A binder for this BFN domain-containing protein, from an unclassified member of candidate division Zixibacteria, faced a mixed chemical problem. The site combined a strand edge offering backbone hydrogen bonds, a nonpolar helical face, and scattered charges that are costly to bury without a partner. All structures and rankings here were computed, and none was tested by experiment.

Target: MMRQMYVSGLAIDMGTNSPVVVLAETQDEGKRVLPIWIGHAEAAAIAMKLADLSIKRPLTHDLMKLIIDGFDGKVIKVVINDLRDQTFYAQIYVERENSLLTIDARPSDSIALALRCDAPIYVANHVLEADRKKTGLSEEDRAQSLRERLKKINPEDFGKFSFNE

Starting binder, 79 residues: DDDDEEDAEEFLELFDFLFELAGEIPGGGMLVLLIKKGVVKVRYFPIEDDEERERQIYEAIEEFLEEYEEFEEEIERRR

Predicted structure:
């Protein structure tokens, strides 16, 4: 079973100084998240598209879309379909000439491309379940631990940044 | 358009700045970014560097997701 997800944001894991893309379920059931550690270039590509900013010269993922279009293909979805040895695997689904092609890809590139193509992003349910089990997180333990930590935190919001006006 | 190119450069500079800032803060943590239509909301979550670090990361992200609906509604109203 596949769960439709959206990019809810990006994060920086300060311990590794690595970007993280955060996927969240589109429906209210569970509201599960899937954080995926990715590279800086792919994170920038995702961030630019989320900000709805364009550059005159096409970036790598823009070029990927143009190449697919040039061969009369259409990206119809991307799927994060496996988690093995701490590594996520993804597939890009391309429709061409009444055929469906699957292309193995990194989740980061698949997400960046899906955003540019306005294609849905899916995660296999067993990937979400496997990811949650490795954290050992229960709903009750999570809620109590978080409340105790929040009582000790000063409010440290970095605020909002606007690039319009 | 030229304004879009300048906005994109400023955004990338902010993005790079956040990584430099993250590298300067001792300890560990998570900077969470909600990005839509030229607006960035950033929040810092302190996270202890212990055996439950990954669990704490997930908890921080899920809490911030609760704020996502308000953020998305606010952005839609700016049309």
């Amino acid at each position: 079973m596949m769960r439709q997800m959206y990019v809810s944001g990006l994060a920086i894991d300060m311990g590794t100084n690595s970007p993280v893309v955060v996927l969240a379920e589109t429906q209210d059931e569970g509201k599960r998240v899937l954080p995926i550690w990715i590279g800086h270039a792919e994170a920038a590509a995702i961030a630019m598209k989320l900000a709805d900013l364009s550059i005159k010269r096409p970036l790598t993922h823009d070029l990927m879309k143009l190449i697919i279009d040039g061969f009369d293909g259409k990206v119809i979805k991307v799927v994060i379909n496996d988690l093995r040895d701490q590594t996520f695997y993804a597939q890009i689904y391309v429709e061409r000439e009444n055929s469906l092609l699957t292309i193995d890809a990194r989740p980061s590139d698949s997400i960046a491309l899906a955003l540019r193509c306005d294609a849905p992003i899916y995660v296999a349910n067993h990937v979400l379940e496997a990811d949650r089990k490795k954290t050992g997180l229960s709903e009750e333990d999570r809620a109590q631990s978080l409340r105790e930590r929040l009582k000790k935190i000063n409010p440290e919001d970095f605020g909002k940044f606007s690039f319009n006006e | 358009d030229d304004d879009d190119e300048e906005d994109a450069e400023e955004f990338l500079e902010l993005f790079d700045f956040l990584f430099e800032l993250a590298g300067e803060i001792p300890g560990g943590g998570m900077l969470v970014l909600l990005i839509k239509k030229g607006v960035v909301k950033v929040r810092y979550f302190p996270i202890e560097d212990d055996e439950e670090r990954e669990r704490q990361i997930y908890e921080a992200i899920e809490e911030f997701l609760e704020e996502y609906e308000e953020f998305e509604e606010e952005i839609e109203r700016r049309r």

The binder had two helices with two strands between them. Its first helix lay across target A43 to A51, its first strand paired with target L10 to M14, and its second helix covered target V33 to W37 and nearby charges. Each design was made from the incumbent, the best so far, and compared with it. Residues belong to the binder unless assigned to the target.

## Design 1: first helix and hairpin turn

D4N, L14A and G38L ranked far lower, with no reliable pose. L14 had packed against target F161 and F163, while G38 had hydrogen-bonded to that F163's backbone. Lost nonpolar surface or a turn needing glycine's flexibility could explain this.

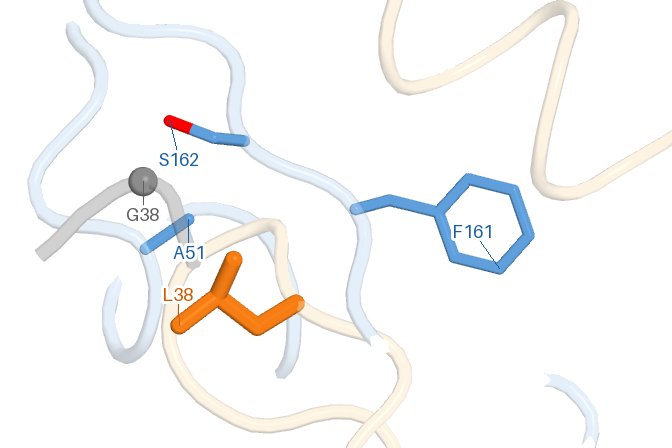
G38L, overlaid on the earlier pose, near target A51, F161 and S162, with the old side chain gray, the new orange and target residues blue. Each close-up shows one of several predicted models, with close polar atoms joined by dashes; a bond that most other predictions lack is treated as absent in the text.

## Design 2: the interface margins

D7L, L21W and I47D left the ranking about level. The pose shifted, W21 lost leucine's contact with target F158, and D47 formed a salt bridge with target R142. L7 stayed peripheral. Gains and losses may have cancelled.

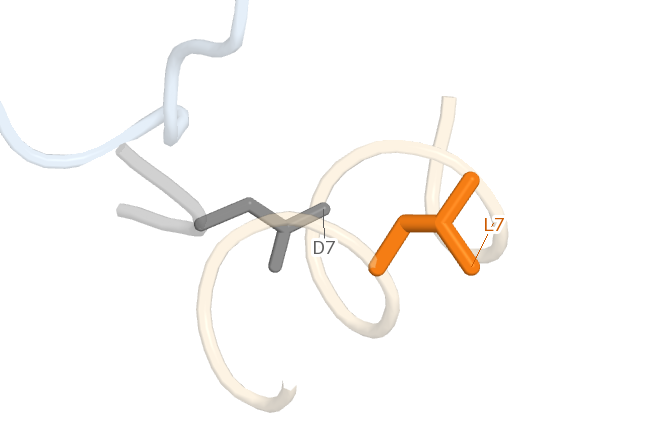
D7L, with the old binder overlaid on the new pose and no target residue close enough to draw.

## Design 3: both helices

A22L, Y68N and E74Q made little predicted difference to binding. L22 still touched target M14. N68 gave up packing on target Y6 and S8, and Q74 lost the salt bridge to target K160, suggesting that neither interaction was essential.

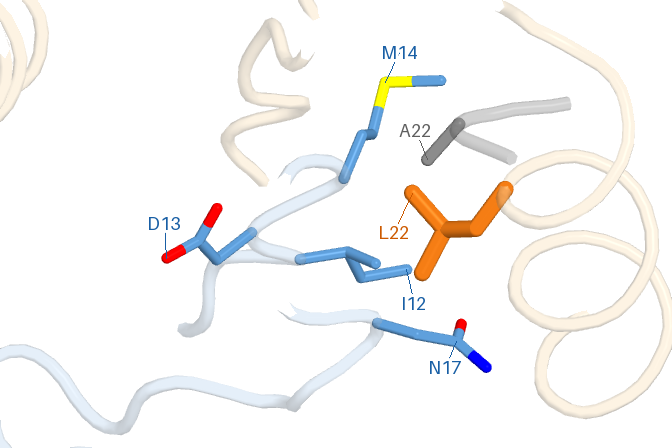
A22L beside target I12, D13, M14 and N17.

## Design 4: arginine substitutions

E6R, K41R and Y68R ranked alongside the incumbent. R6 made no lasting contact, and R41 sat near the like charge of target K160. R68 kept tyrosine's packing and added a hydrogen bond to the backbone of target S8, without net benefit.

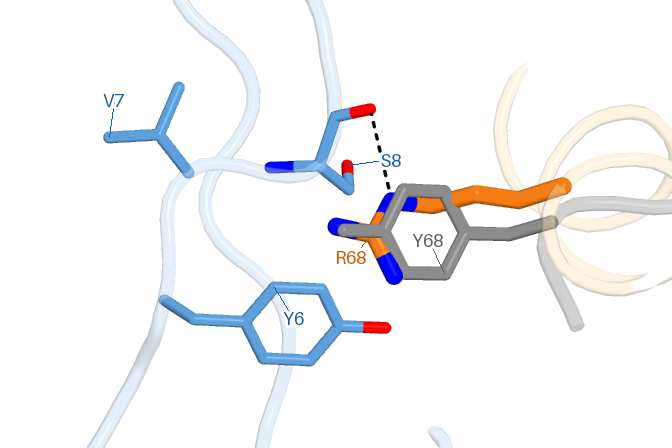
Y68R beside target Y6, V7 and S8.

## Design 5: phenylalanines of the first helix

F11I with F19V was predicted to weaken binding. I11 kept target A51, L53 and F163 but no longer reached A47 or M48. V19 kept target I12 and H40 but lost P19. Smaller branched side chains probably covered these surfaces less well than rings.

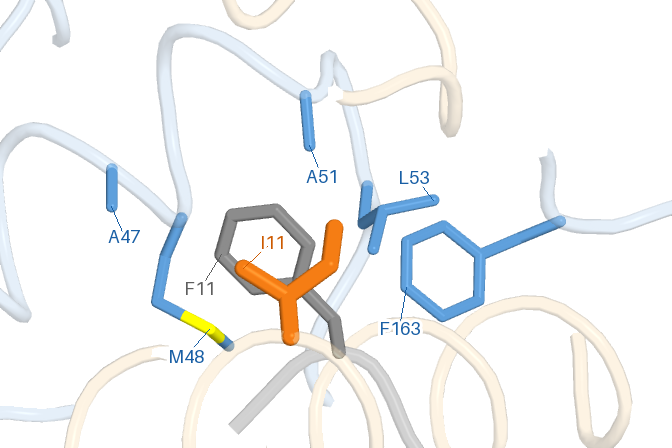
F11I among target A47, M48, A51, L53 and F163.

## Design 6: helix and strand packing

F11M, I35S and E59D ranked far lower, and the binder could not be placed confidently. F11 and I35 had shared target A47 and A51, while E59 had touched target L137 and R142. A flexible methionine and a small polar serine plausibly undermined the shared nonpolar patch.

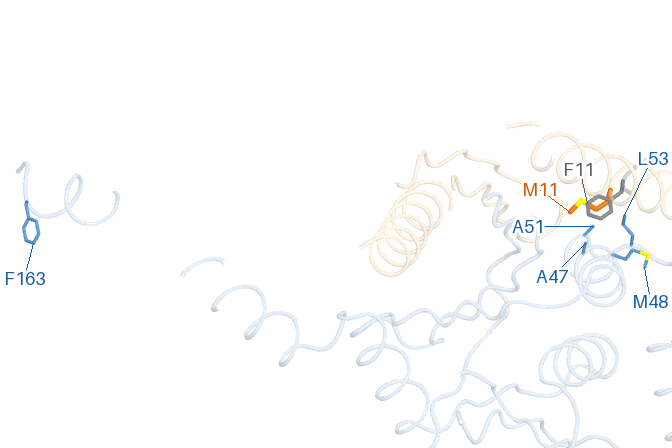
F11M among target A47, M48, A51, L53 and F163.

## Design 7: first helix and second strand

The ranking fell with F19A and V40T. Alanine only grazed target I12 and N17, where phenylalanine had covered I12, P19 and H40. T40 lost both the backbone bond to target F161 and packing on F163. Either loss could have been responsible.

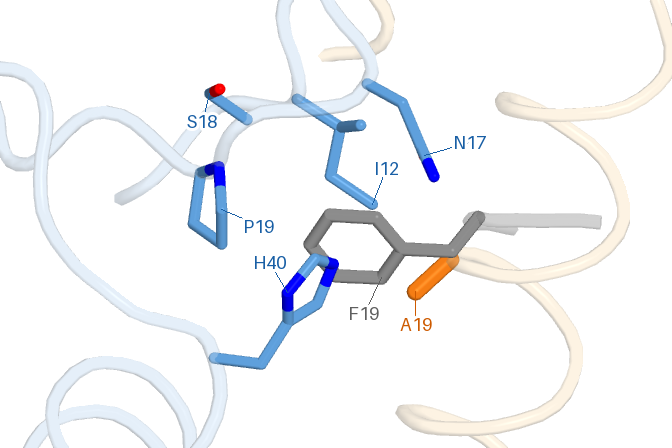
F19A near target I12, N17, S18, P19 and H40.

## Design 8: charges and a proline

E5R, P46I and R53I ranked lower. R5 put positive charge beside target K56, whose backbone glutamate had hydrogen-bonded. I46 lost proline's backbone bond to target R149, and I53 abandoned the salt bridge with target D13. Poorer polar complementarity was a likely cause.

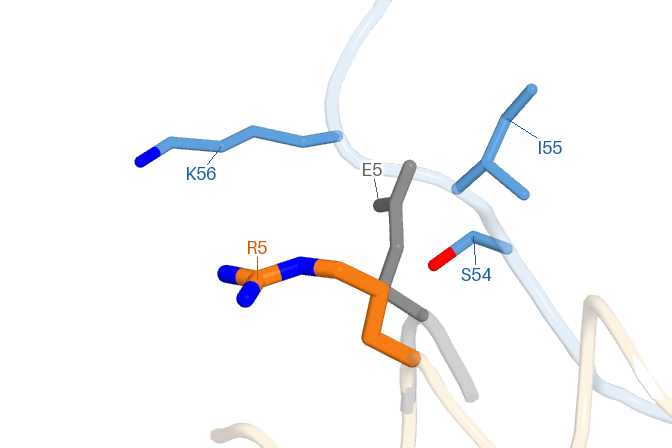
E5R beside target S54, I55 and K56.

## Design 9: first strand and second helix

M30Q, L33P and L65V were predicted to weaken binding greatly, leaving the pose uncertain. M30 had packed on target A11 to D13, and L65 on target A24. L33 had paired with the backbone of target L10. Proline lacks an amide hydrogen, so it probably disrupted strand pairing.

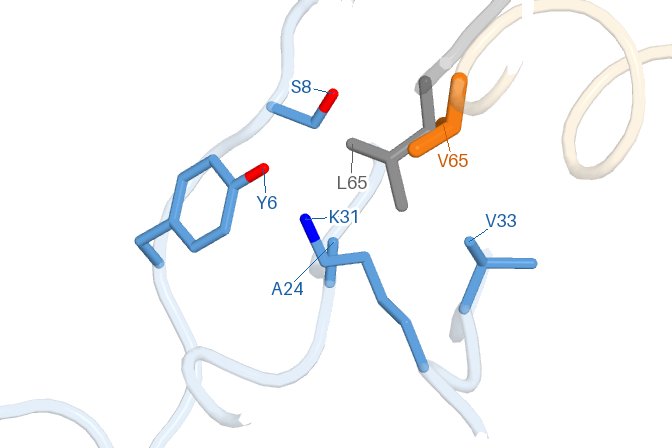
L65V near target Y6, S8, A24, K31 and V33.

## Design 10: an isoleucine and a glutamate

I35A with E62M ranked far lower. A35 no longer reached target A47, and L33 lost packing on target L10 and A11. M62 retained glutamate's packing but could not form its salt bridges with target R132 and R142. Nonpolar and electrostatic losses may both have counted.

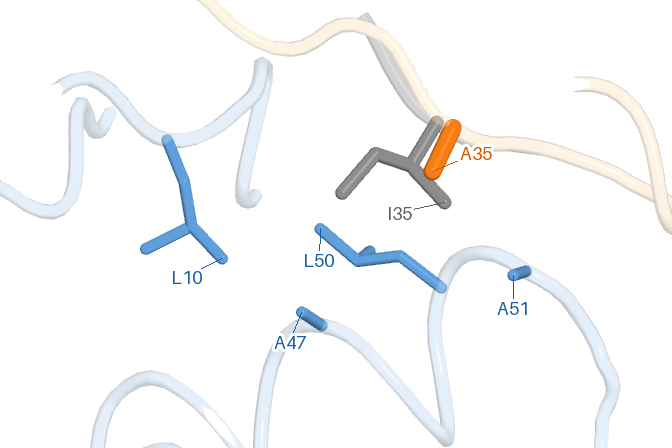
I35A near target L10, A47, L50 and A51.

## Design 11: polar groups on the helices

A large drop in rank followed L18H, E54A and Y58F, and no dependable pose emerged. The mutations removed the carboxylate paired with target K134 and the hydroxyl suited to bonding with target D131. L18 had only brushed target I12, but histidine might have disturbed the binder's own packing.

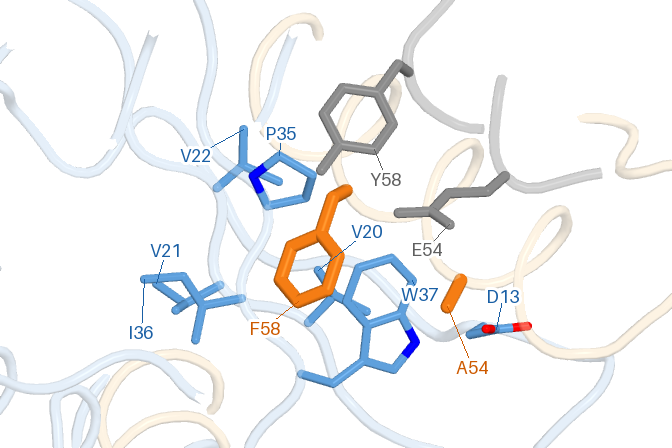
Y58F and E54A, overlaid on the earlier pose, near target D13, V20 to V22 and P35 to W37.

## Design 12: along the strand edge

L33F, L34K and Y68E ranked about the same. F33 preserved the backbone bond to target L10 and extended its packing to target I12. K34 remained marginal, while E68 largely withdrew from target Y6 and S8. Position 33 apparently had room for a ring.

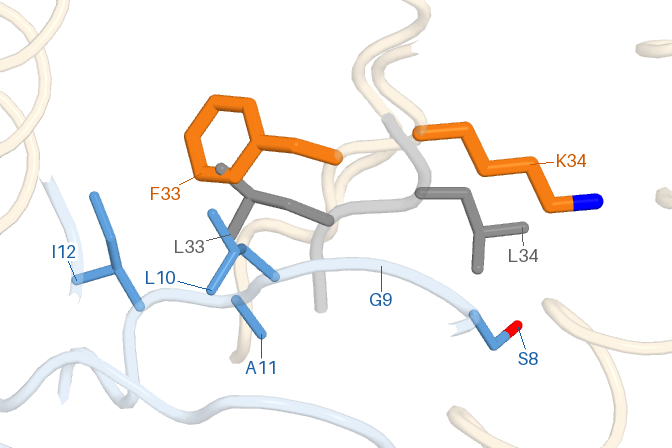
L33F and L34K along target S8 to I12.

## Design 13: a charge reversal and a methionine

E10R with V32M ranked higher and became the incumbent. R10 touched target F163 as glutamate had, and M32, like valine, only skimmed target L10 and A11. These contacts did not explain the gain.

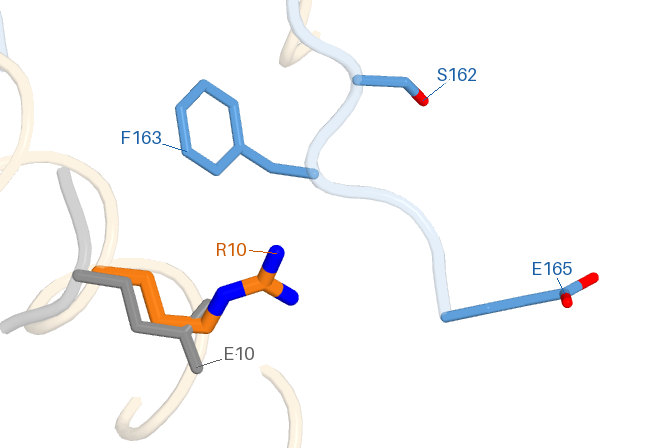
E10R near target S162, F163 and E165.

## Design 14: alanines of the first helix

A8L and A22Y were predicted to weaken binding sharply. L8 added target I55 to its contact with M48, and Y22 stayed on target M14, although Y44 lost that contact. Crowding was possible, but the contacts explained little, and leucine at 22 had been tolerated.

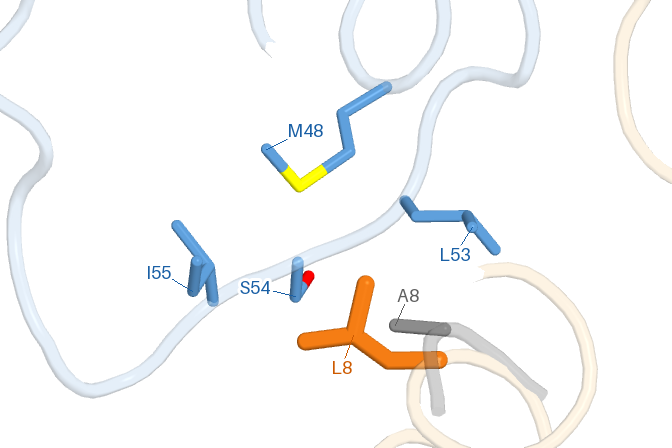
A8L near target M48, L53, S54 and I55.

## Design 15: near the target's C-terminal region

L14F, V39E and E59R were predicted to strengthen binding and were carried forward. F14 kept leucine's partners, target F161 and F163, and E39 gained contact with target S162. R59 exchanged target L137 and S145 for L150, despite approaching the like charge of R147. Aromatic packing may have helped, though no mutation was isolated.

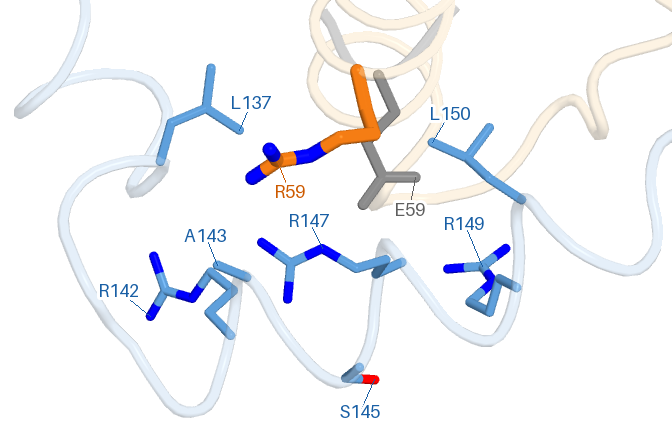
E59R near target L137, R142, A143, S145, R147, R149 and L150.

## Design 16: hairpin turn and second strand

K37D, K41R and F45L ranked higher, giving a new incumbent. D37 hydrogen-bonded to the backbone of target L50, where lysine had engaged target N164, although it neared the like charge of target D52. R41 remained peripheral and L45 lost contact with target P155. Elsewhere, Y58 gained target W37 and Y68 bonded to target L10, so the benefit may have been indirect.

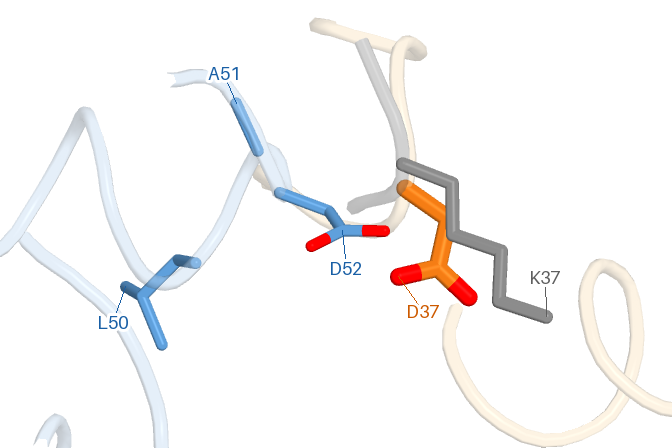
K37D beside target L50, A51 and D52.

## Design 17: a methionine and a tyrosine

M30I and Y58E ranked far lower. I30 traded target I12 and D13 for A11. E58 kept target P35 but lost W37, T135 and L137, and faced target D131 with a like charge instead of a hydrogen bond, probably a costly exchange.

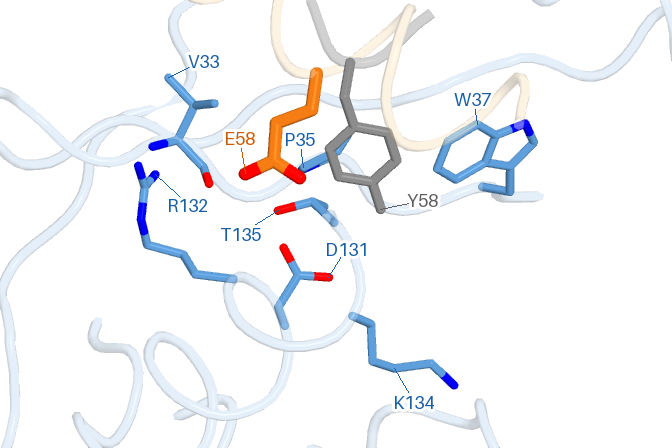
Y58E near target V33, P35, W37, D131, R132, K134 and T135.

Design 16 was the best overall, ranking far above the start with a confidently predicted interface. It carried E10R, L14F, V32M, K37D, V39E, K41R, F45L and E59R.

Final binder: DDDDEEDAERFLEFFDFLFELAGEIPGGGMLMLLIKDGEVRVRYLPIEDDEERERQIYRAIEEFLEEYEEFEEEIERRR

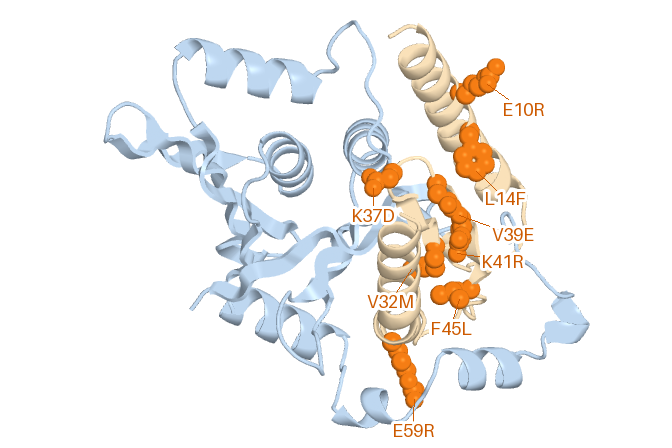
The final complex, with the target pale blue, the binder pale orange and side chains differing from the start as orange spheres.

Because mutations came in groups, preferences at single positions remain inferences. The predictions favored backbone pairing from G29, L31 and L33 to target M14, I12 and L10, supported by M30. They favored bulky nonpolar side chains on the target's helical face: F11 and I35 over its A47 and A51, F19 over its I12, P19 and H40, and leucine or phenylalanine at 14 against its F163.

On the second helix, they favored Y58, offering a ring to target P35 and W37 and a hydroxyl to target D131. Around it, R53, E54 and E62 matched the charges of target D13, K134 and R132. Position 68 tolerated varied polar side chains.

The predictions argued against shrinking the nonpolar anchors, putting proline in the paired strand, replacing G38 with leucine, enlarging A8 and A22 together, or placing like charges at positions 5 and 58.